Biochemist: The target is a predicted transcriptional regulator from Rikenellaceae, or possibly one domain of it, and the starting design is a 90-residue minibinder.

Target: MNTKITELTRGEEEIMQILWRLGDAVVNDIIARTDEPHPKYTTVATFLKILENKGFVSHTAEGKSHRYFPLIGREEYARGVMSSMLSSYFDGSLAQLVSFFSRHENISAREMDEILEIMRNAKK

Starting design: DKEKEEKKKEILEEAKKNFQKALDIAKRFRKNPDSADEVLRELLEEYYEFKENVVEKAKELGDEEVLKKVGAYLVLGQILRVLILIDDDN

How does the binder sit?

Structural biologist: The structures and outcomes here all come from computation, with nothing measured at the bench. The binder has three helices. Helix 3 lays Ala72, Val75, Leu76 and Ile79 along a hydrophobic target surface that includes Met82, Met85, Phe90, Leu97, Phe100 and Phe101. Helix 2 meets the target's polar N-terminal region, and helix 1 lies against its C-terminal helix.

Biochemist: The first trial swaps Asn90 to Gly at the binder's tail, which has no stable contact with the target. By your best estimate, does that strengthen, weaken or preserve binding?

Structural biologist: Preserves it, by this estimate. The variant's placement is too uncertain to read contacts from, and the starting sequence remains the working design.

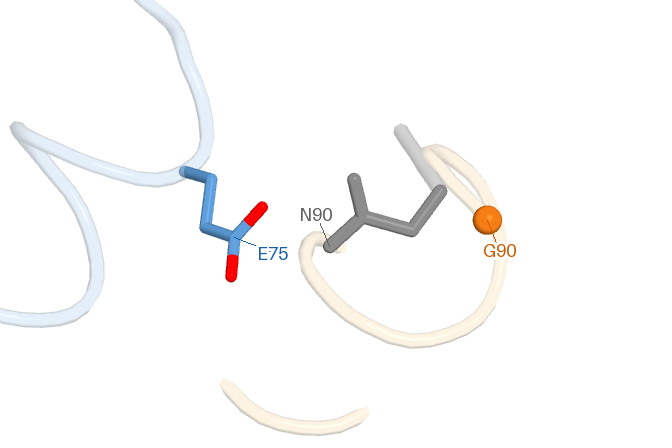
Binder Asn90 to Gly is shown with target Glu75, with the old side chain gray, the new residue orange and the target blue. In every panel, a dashed line is a polar contact in that particular model; a bond that most other predictions lack is treated as absent in the text.

Biochemist: How does Asn90 to Ala, at that same loose end, change affinity?

Structural biologist: It probably leaves predicted affinity unchanged, again without a reliable placement. Both results suggest that this side chain contributes little, and Asn90 stays.

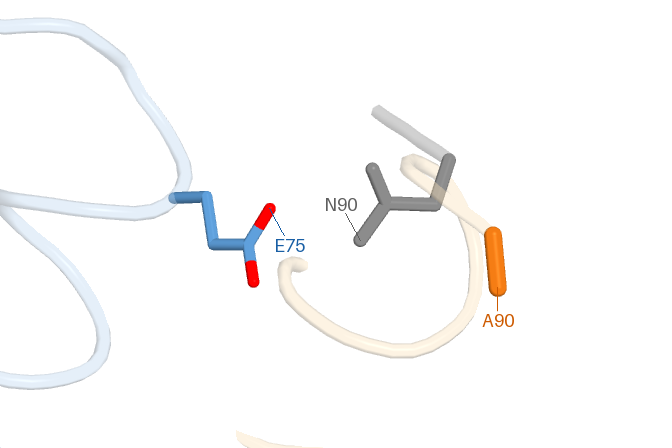
Binder Asn90 to Ala is shown with target Glu75.

Biochemist: Leu40, on helix 2, only grazes target Arg74. Does the Leu40 to Glu variant bind more tightly than the working design?

Structural biologist: Yes, it is predicted to bind more tightly. Glu40 forms a salt bridge with target Arg74, a charge pairing that leucine cannot offer and the likely source of the gain. The swap is carried forward.

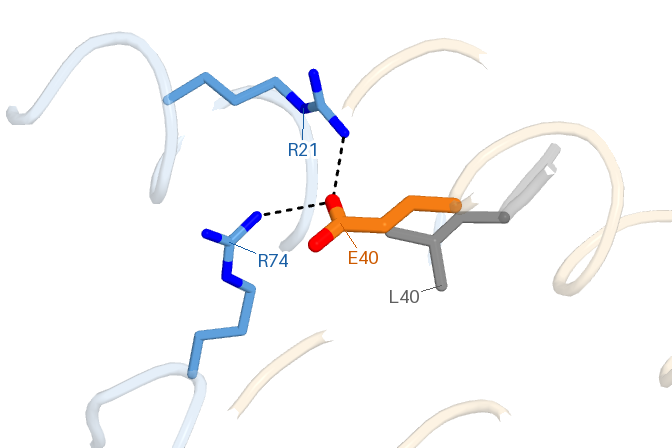
Binder Leu40 to Glu is shown with target Arg21 and Arg74.

Biochemist: Leu76, on helix 3, rests against target Leu97, Phe101 and Ile115. True or false: Leu76 to Met binds less tightly than the working design.

Structural biologist: False; modelled binding is roughly equal. Methionine reaches the same residues, so this patch seems to accept another hydrophobic side chain of similar size. Leu76 stays.

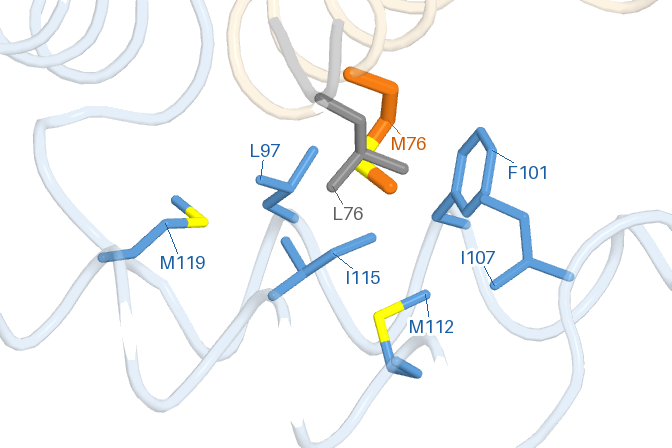
Binder Leu76 to Met is shown with target residues including Leu97, Phe101 and Ile115.

Biochemist: This trial combines Arg30 to Ile with Leu76 to Arg. Arg30, on helix 1, brushes target Glu117 and Ile118, while Leu76 sits on that hydrophobic patch. Is the variant going to bind worse?

Structural biologist: Yes, far worse in the prediction, and no dependable bound arrangement emerges. Putting a charge among hydrophobic residues is a plausible cause, but the effects of the two swaps cannot be separated. Neither is kept.

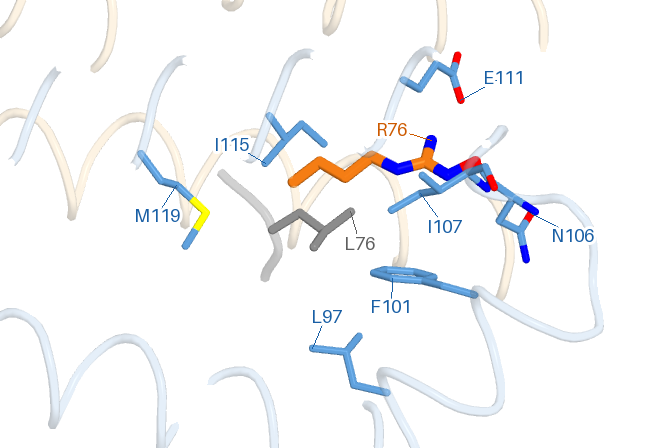
Binder Leu76 to Arg is shown with target residues including Leu97, Phe101, Ile107 and Ile115.

Biochemist: Asp88, in the binder's tail, makes a salt bridge with target Arg74. Would you estimate that Asp88 to Glu strengthens, weakens or preserves binding?

Structural biologist: Preserves it, as computed. The longer acid makes the same bridge, so the extra reach apparently adds little. Asp88 stays.

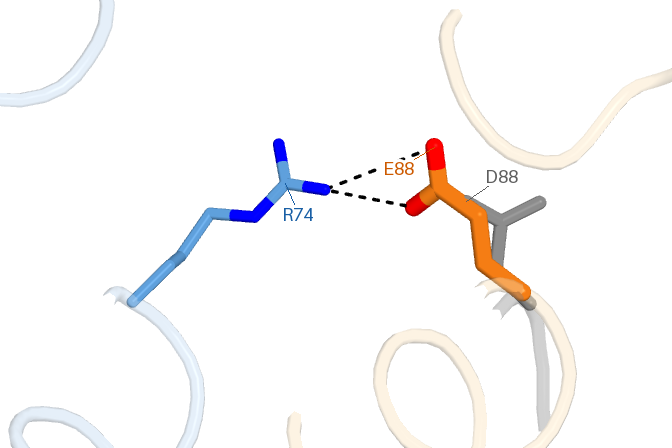
Binder Asp88 to Glu is shown with target Arg74, with the old binder laid onto the new pose.

Biochemist: Back to Arg30 and its light contact with target Glu117 and Ile118. What does Arg30 to Leu alone do to affinity?

Structural biologist: Predicted affinity is about the same. Leucine settles against target Glu117, Ile118 and Asn121, but the added contact brings no clear benefit, perhaps because it lies at the interface's edge. Arg30 stays.

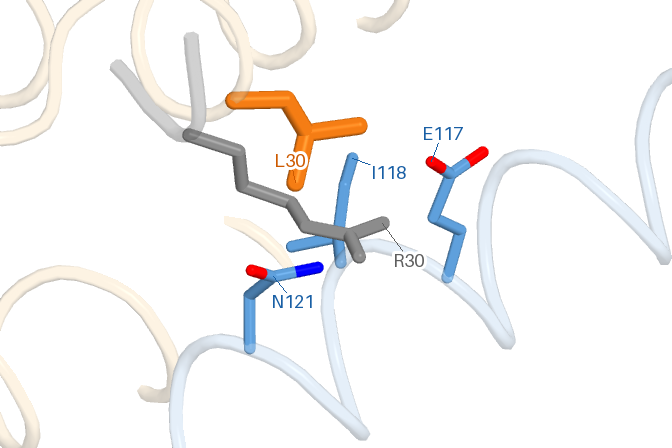
Binder Arg30 to Leu is shown with target Glu117, Ile118 and Asn121.

Biochemist: Now Glu52 to Asn together with Leu80 to Phe. Glu52, on helix 2, forms a salt bridge with target Arg10, and Leu80, on helix 3, leans on target Ile118. Does this variant bind more tightly?

Structural biologist: No; predicted binding is weaker, and the variant cannot be placed with confidence. Removing the charge, crowding the interface with a ring, or both could be responsible. Both swaps are dropped.

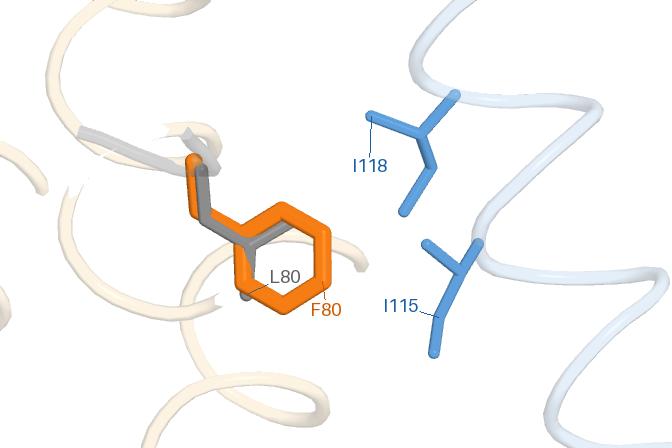
Binder Leu80 to Phe is shown with target Ile115 and Ile118, with the variant laid onto the earlier design's pose.

Biochemist: On helix 3, Lys69 lies against target Phe100 and His104, and Gly71 hardly reaches target Tyr89. True or false: Lys69 to Arg plus Gly71 to Ala binds less tightly than the working design.

Structural biologist: False; it is predicted to bind far more tightly. Arg69 keeps the lysine's contacts and adds a hydrogen bond to the backbone of target His104 and a salt bridge with target Glu105. Ala71 nestles against target Tyr89, and binder Tyr73 gains a hydrogen bond to target Glu105. Arginine's broad charged tip can serve several partners, while alanine adds a methyl group and favors a helix more than glycine does. Either swap or both may explain the gain, and both join the working design.

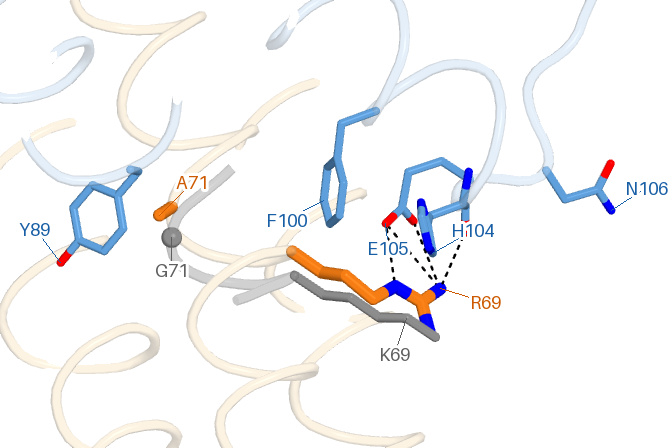
Binder Lys69 to Arg and Gly71 to Ala are shown with target Tyr89, Phe100, His104, Glu105 and Asn106.

Biochemist: Leu44, on helix 2, touches target Gln17 in the working design. Is the Leu44 to Phe variant going to bind worse?

Structural biologist: No, better, according to the prediction. The ring spreads across target Glu13, Glu14 and Gln17, and binder Tyr48 picks up a hydrogen bond to the backbone of target Leu8. Even polar side chains have nonpolar stems, which a broad ring probably covers well. Phe44 is carried forward.

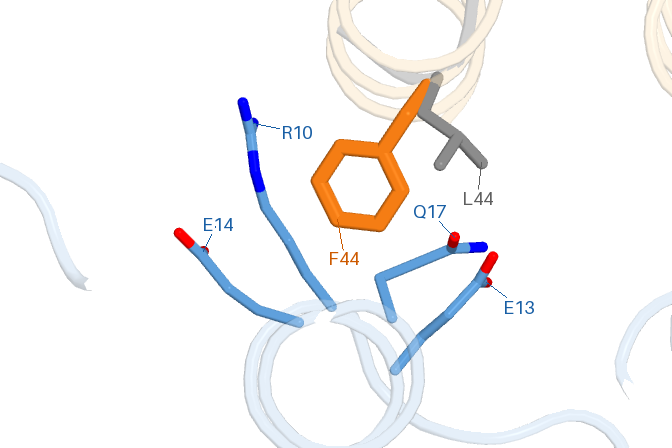
Binder Leu44 to Phe is shown with target Arg10, Glu13, Glu14 and Gln17.

Biochemist: Leu83, on helix 3, contacts target Ile118. What is your estimate for Leu83 to Lys: stronger, weaker or preserved binding?

Structural biologist: Preserved, by this estimate. Lysine still meets target Ile118, presumably using its long carbon chain in place of leucine's. Leu83 stays.

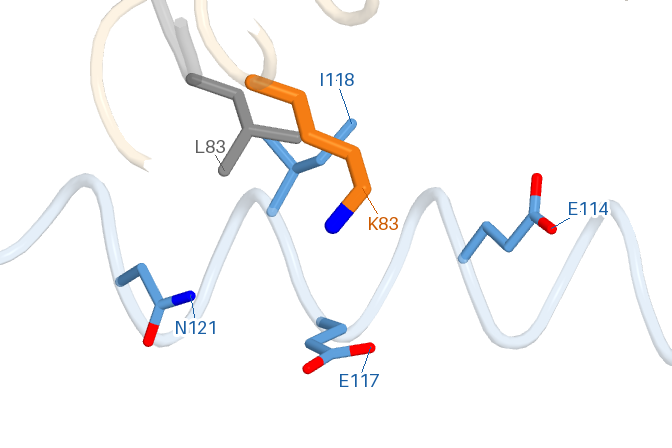
Binder Leu83 to Lys is shown with target Glu114, Glu117, Ile118 and Asn121.

Biochemist: Tyr47, on helix 2, hydrogen-bonds to target Glu7 and rests on target Met85. How does Tyr47 to Phe change affinity?

Structural biologist: It is expected to leave it about unchanged. The hydrogen bond goes with the hydroxyl, while the ring remains on target Met85, suggesting that the bond is dispensable. Tyr47 stays.

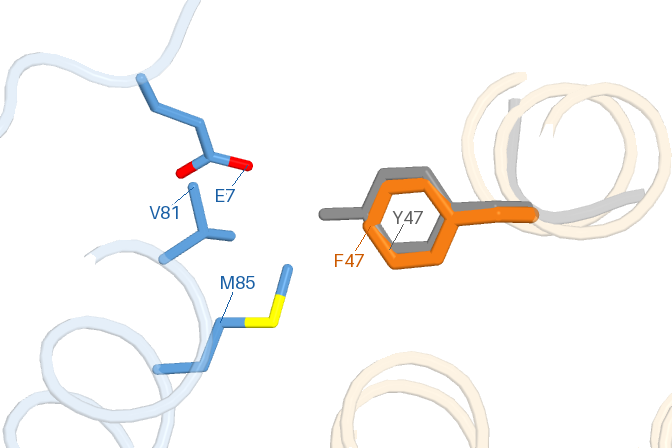
Binder Tyr47 to Phe is shown with target Glu7, Val81 and Met85.

Biochemist: Arg81, on helix 3, has a salt bridge with target Glu13. Does Arg81 to Phe bind more tightly than the working design?

Structural biologist: No; computed binding is weaker. The ring contacts target Ala78, but that small surface probably cannot repay the lost charge pair. Arg81 stays.

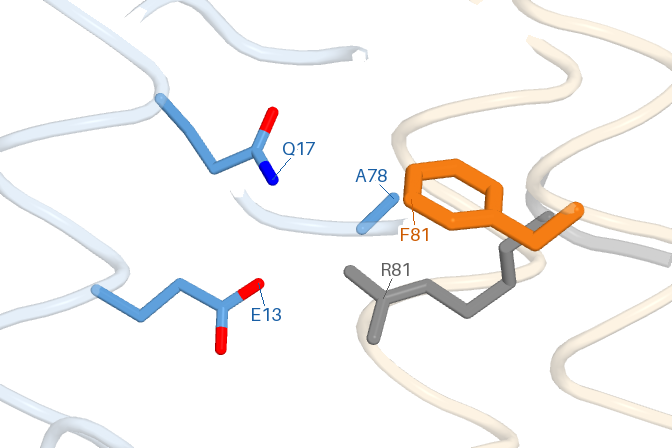
Binder Arg81 to Phe is shown with target Glu13, Gln17 and Ala78.

Biochemist: Ile86, near the end of helix 3, sits against target Arg79. True or false: Ile86 to Tyr binds less tightly.

Structural biologist: True, it is predicted to bind less tightly. Tyrosine only skims target Glu75 and Arg79, so the larger side chain seems to fit less snugly than compact isoleucine. The swap is dropped.

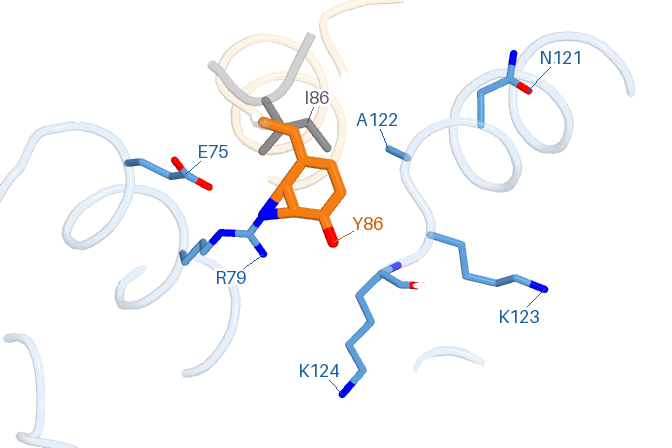
Binder Ile86 to Tyr is shown with target residues including Glu75, Arg79 and Ala122.

Biochemist: Phe44 now covers target Glu13, Glu14 and Gln17. Is Phe44 to Gln going to make binding worse?

Structural biologist: Yes, worse, as modelled. Glutamine keeps only the contact with target Glu13, and binder Arg41 loses its salt bridge with target Asp35. Taken with leucine, this suggests that coverage matters more here than matching the target's polarity. Phe44 stays.

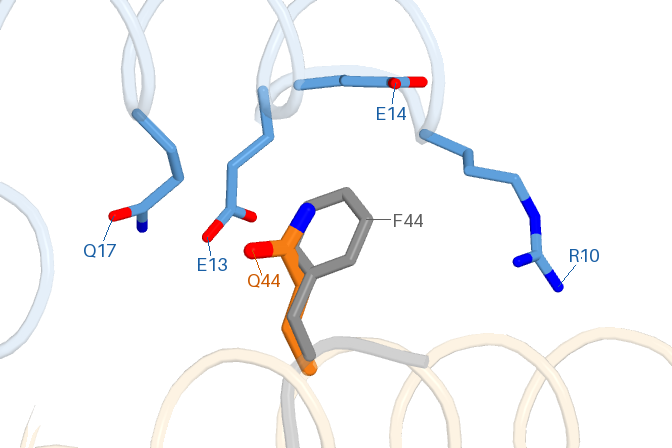
Binder Phe44 to Gln is shown with target Arg10, Glu13, Glu14 and Gln17.

Biochemist: Tyr48, on helix 2, lies across target Thr9, Arg10 and Glu13, hydrogen-bonding to that glutamate and to the backbone of target Leu8. Do you estimate that Tyr48 to Gln strengthens, weakens or preserves binding?

Structural biologist: Weakens it, by this estimate. Glutamine retains only the contact with target Arg10. Tyrosine's rigid ring probably both covers the surface and holds the hydroxyl where it can bond. Tyr48 stays.

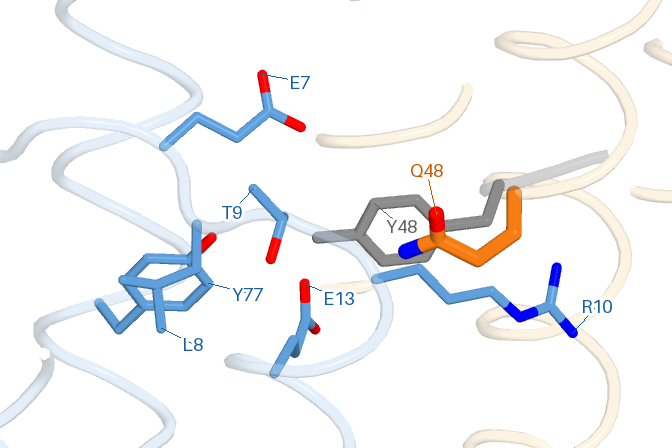
Binder Tyr48 to Gln is shown with target residues including Leu8, Thr9, Arg10 and Glu13.

Biochemist: This trial pairs Lys51 to Arg with Val75 to Leu. Lys51, on helix 2, forms a salt bridge with target Glu7, while Val75, on helix 3, fits against target Met85, Leu86 and Leu97. How does affinity change?

Structural biologist: It is predicted to fall sharply. Arg51 keeps the bridge and adds a hydrogen bond to the backbone of target Leu8, and Leu75 additionally reaches target Met82 and Phe90. Those gains do not explain the drop. Elsewhere, binder Tyr47 loses its packing against target Met85, as does binder Arg69 against target His104. The larger leucine might wedge the surfaces apart, but neither swap is tried alone. Both are dropped.

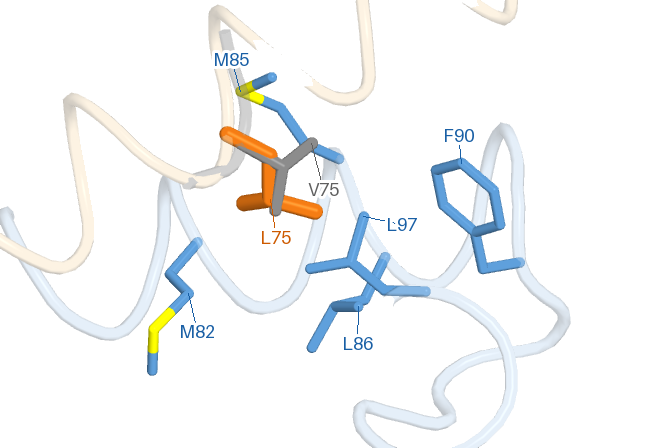
Binder Val75 to Leu is shown with target Met82, Met85, Leu86, Phe90 and Leu97.

Biochemist: Lys27, on helix 1, lies along target Glu114 and makes a salt bridge with it. Does Lys27 to His bind more tightly?

Structural biologist: No, predicted binding is essentially unchanged. Histidine loses the bridge and makes only glancing contact with target Glu114, so that pairing seems to contribute little. Lys27 stays.

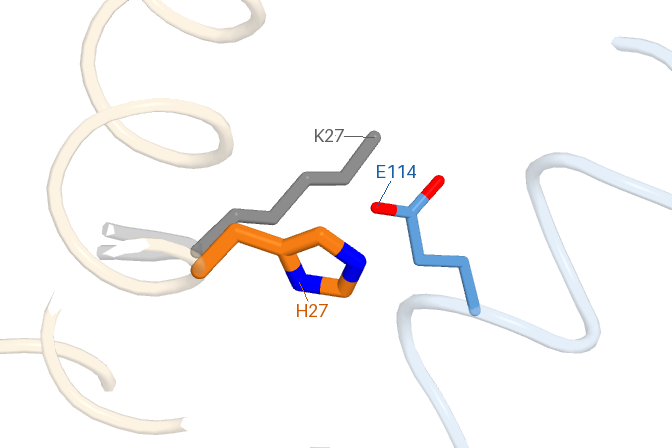
Binder Lys27 to His is shown with target Glu114.

Biochemist: Ala72, on helix 3, is tucked against target Phe90 and Phe100. True or false: Ala72 to Thr binds less tightly than the working design.

Structural biologist: True, and the predicted loss is large. Threonine contacts target Leu97 and Phe101 instead. A branched side chain bearing a hydroxyl probably suits this close, hydrophobic space poorly. Ala72 stays.

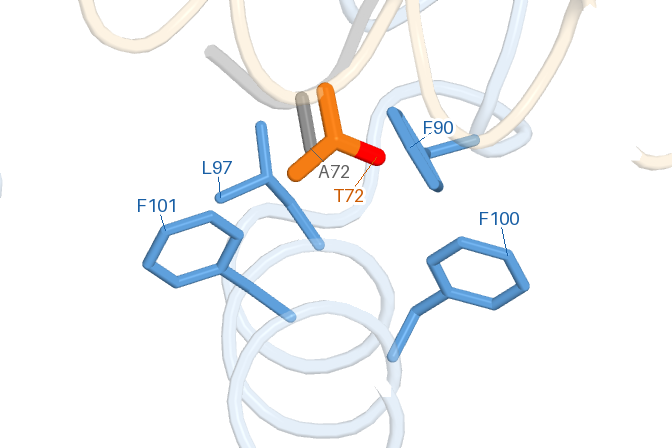
Binder Ala72 to Thr is shown with target Phe90, Leu97, Phe100 and Phe101.

Biochemist: Which design comes out best overall?

Structural biologist: The one carrying Leu40 to Glu, Leu44 to Phe, Lys69 to Arg and Gly71 to Ala. It is predicted to bind far better than the start, and its interface is modelled with confidence.

Final design: DKEKEEKKKEILEEAKKNFQKALDIAKRFRKNPDSADEVERELFEEYYEFKENVVEKAKELGDEEVLKRVAAYLVLGQILRVLILIDDDN

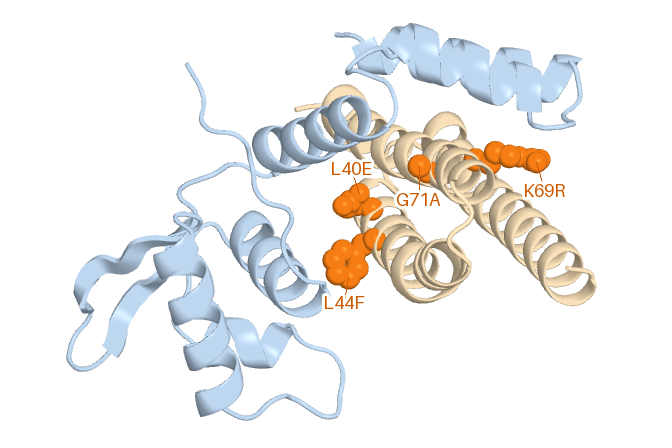
The final complex is shown with the target pale blue, the binder pale orange and the side chains that differ from the start as orange spheres.

Biochemist: So what does this target want from a binder?

Structural biologist: The predictions favor a close hydrophobic fit along helix 3: small Ala72 against target Phe90 and Phe100, Val75 beside it, leucine or methionine at 76, and compact Ile86. They also favor Arg69 and Ala71 as a pair, reaching target Glu105 and Tyr89 respectively, and a positive Arg81 opposite target Glu13.

On helix 2, they favor aromatic Phe44 and Tyr48 over the target's polar N-terminal region. Glutamate is preferred to leucine at 40, though the reason is less secure: in the final model it lacks the bridge to target Arg74 and lies near the like-charged target Glu13. Binder positions 27, 30, 47, 83, 88 and 90 tolerate the single swaps tried, without clear gain.

The predictions argue against threonine at 72, glutamine at 44 or 48, phenylalanine at 81 and tyrosine at 86. A charge at 76 and extra bulk at 75 or 80 also look risky, although that evidence comes only from paired swaps.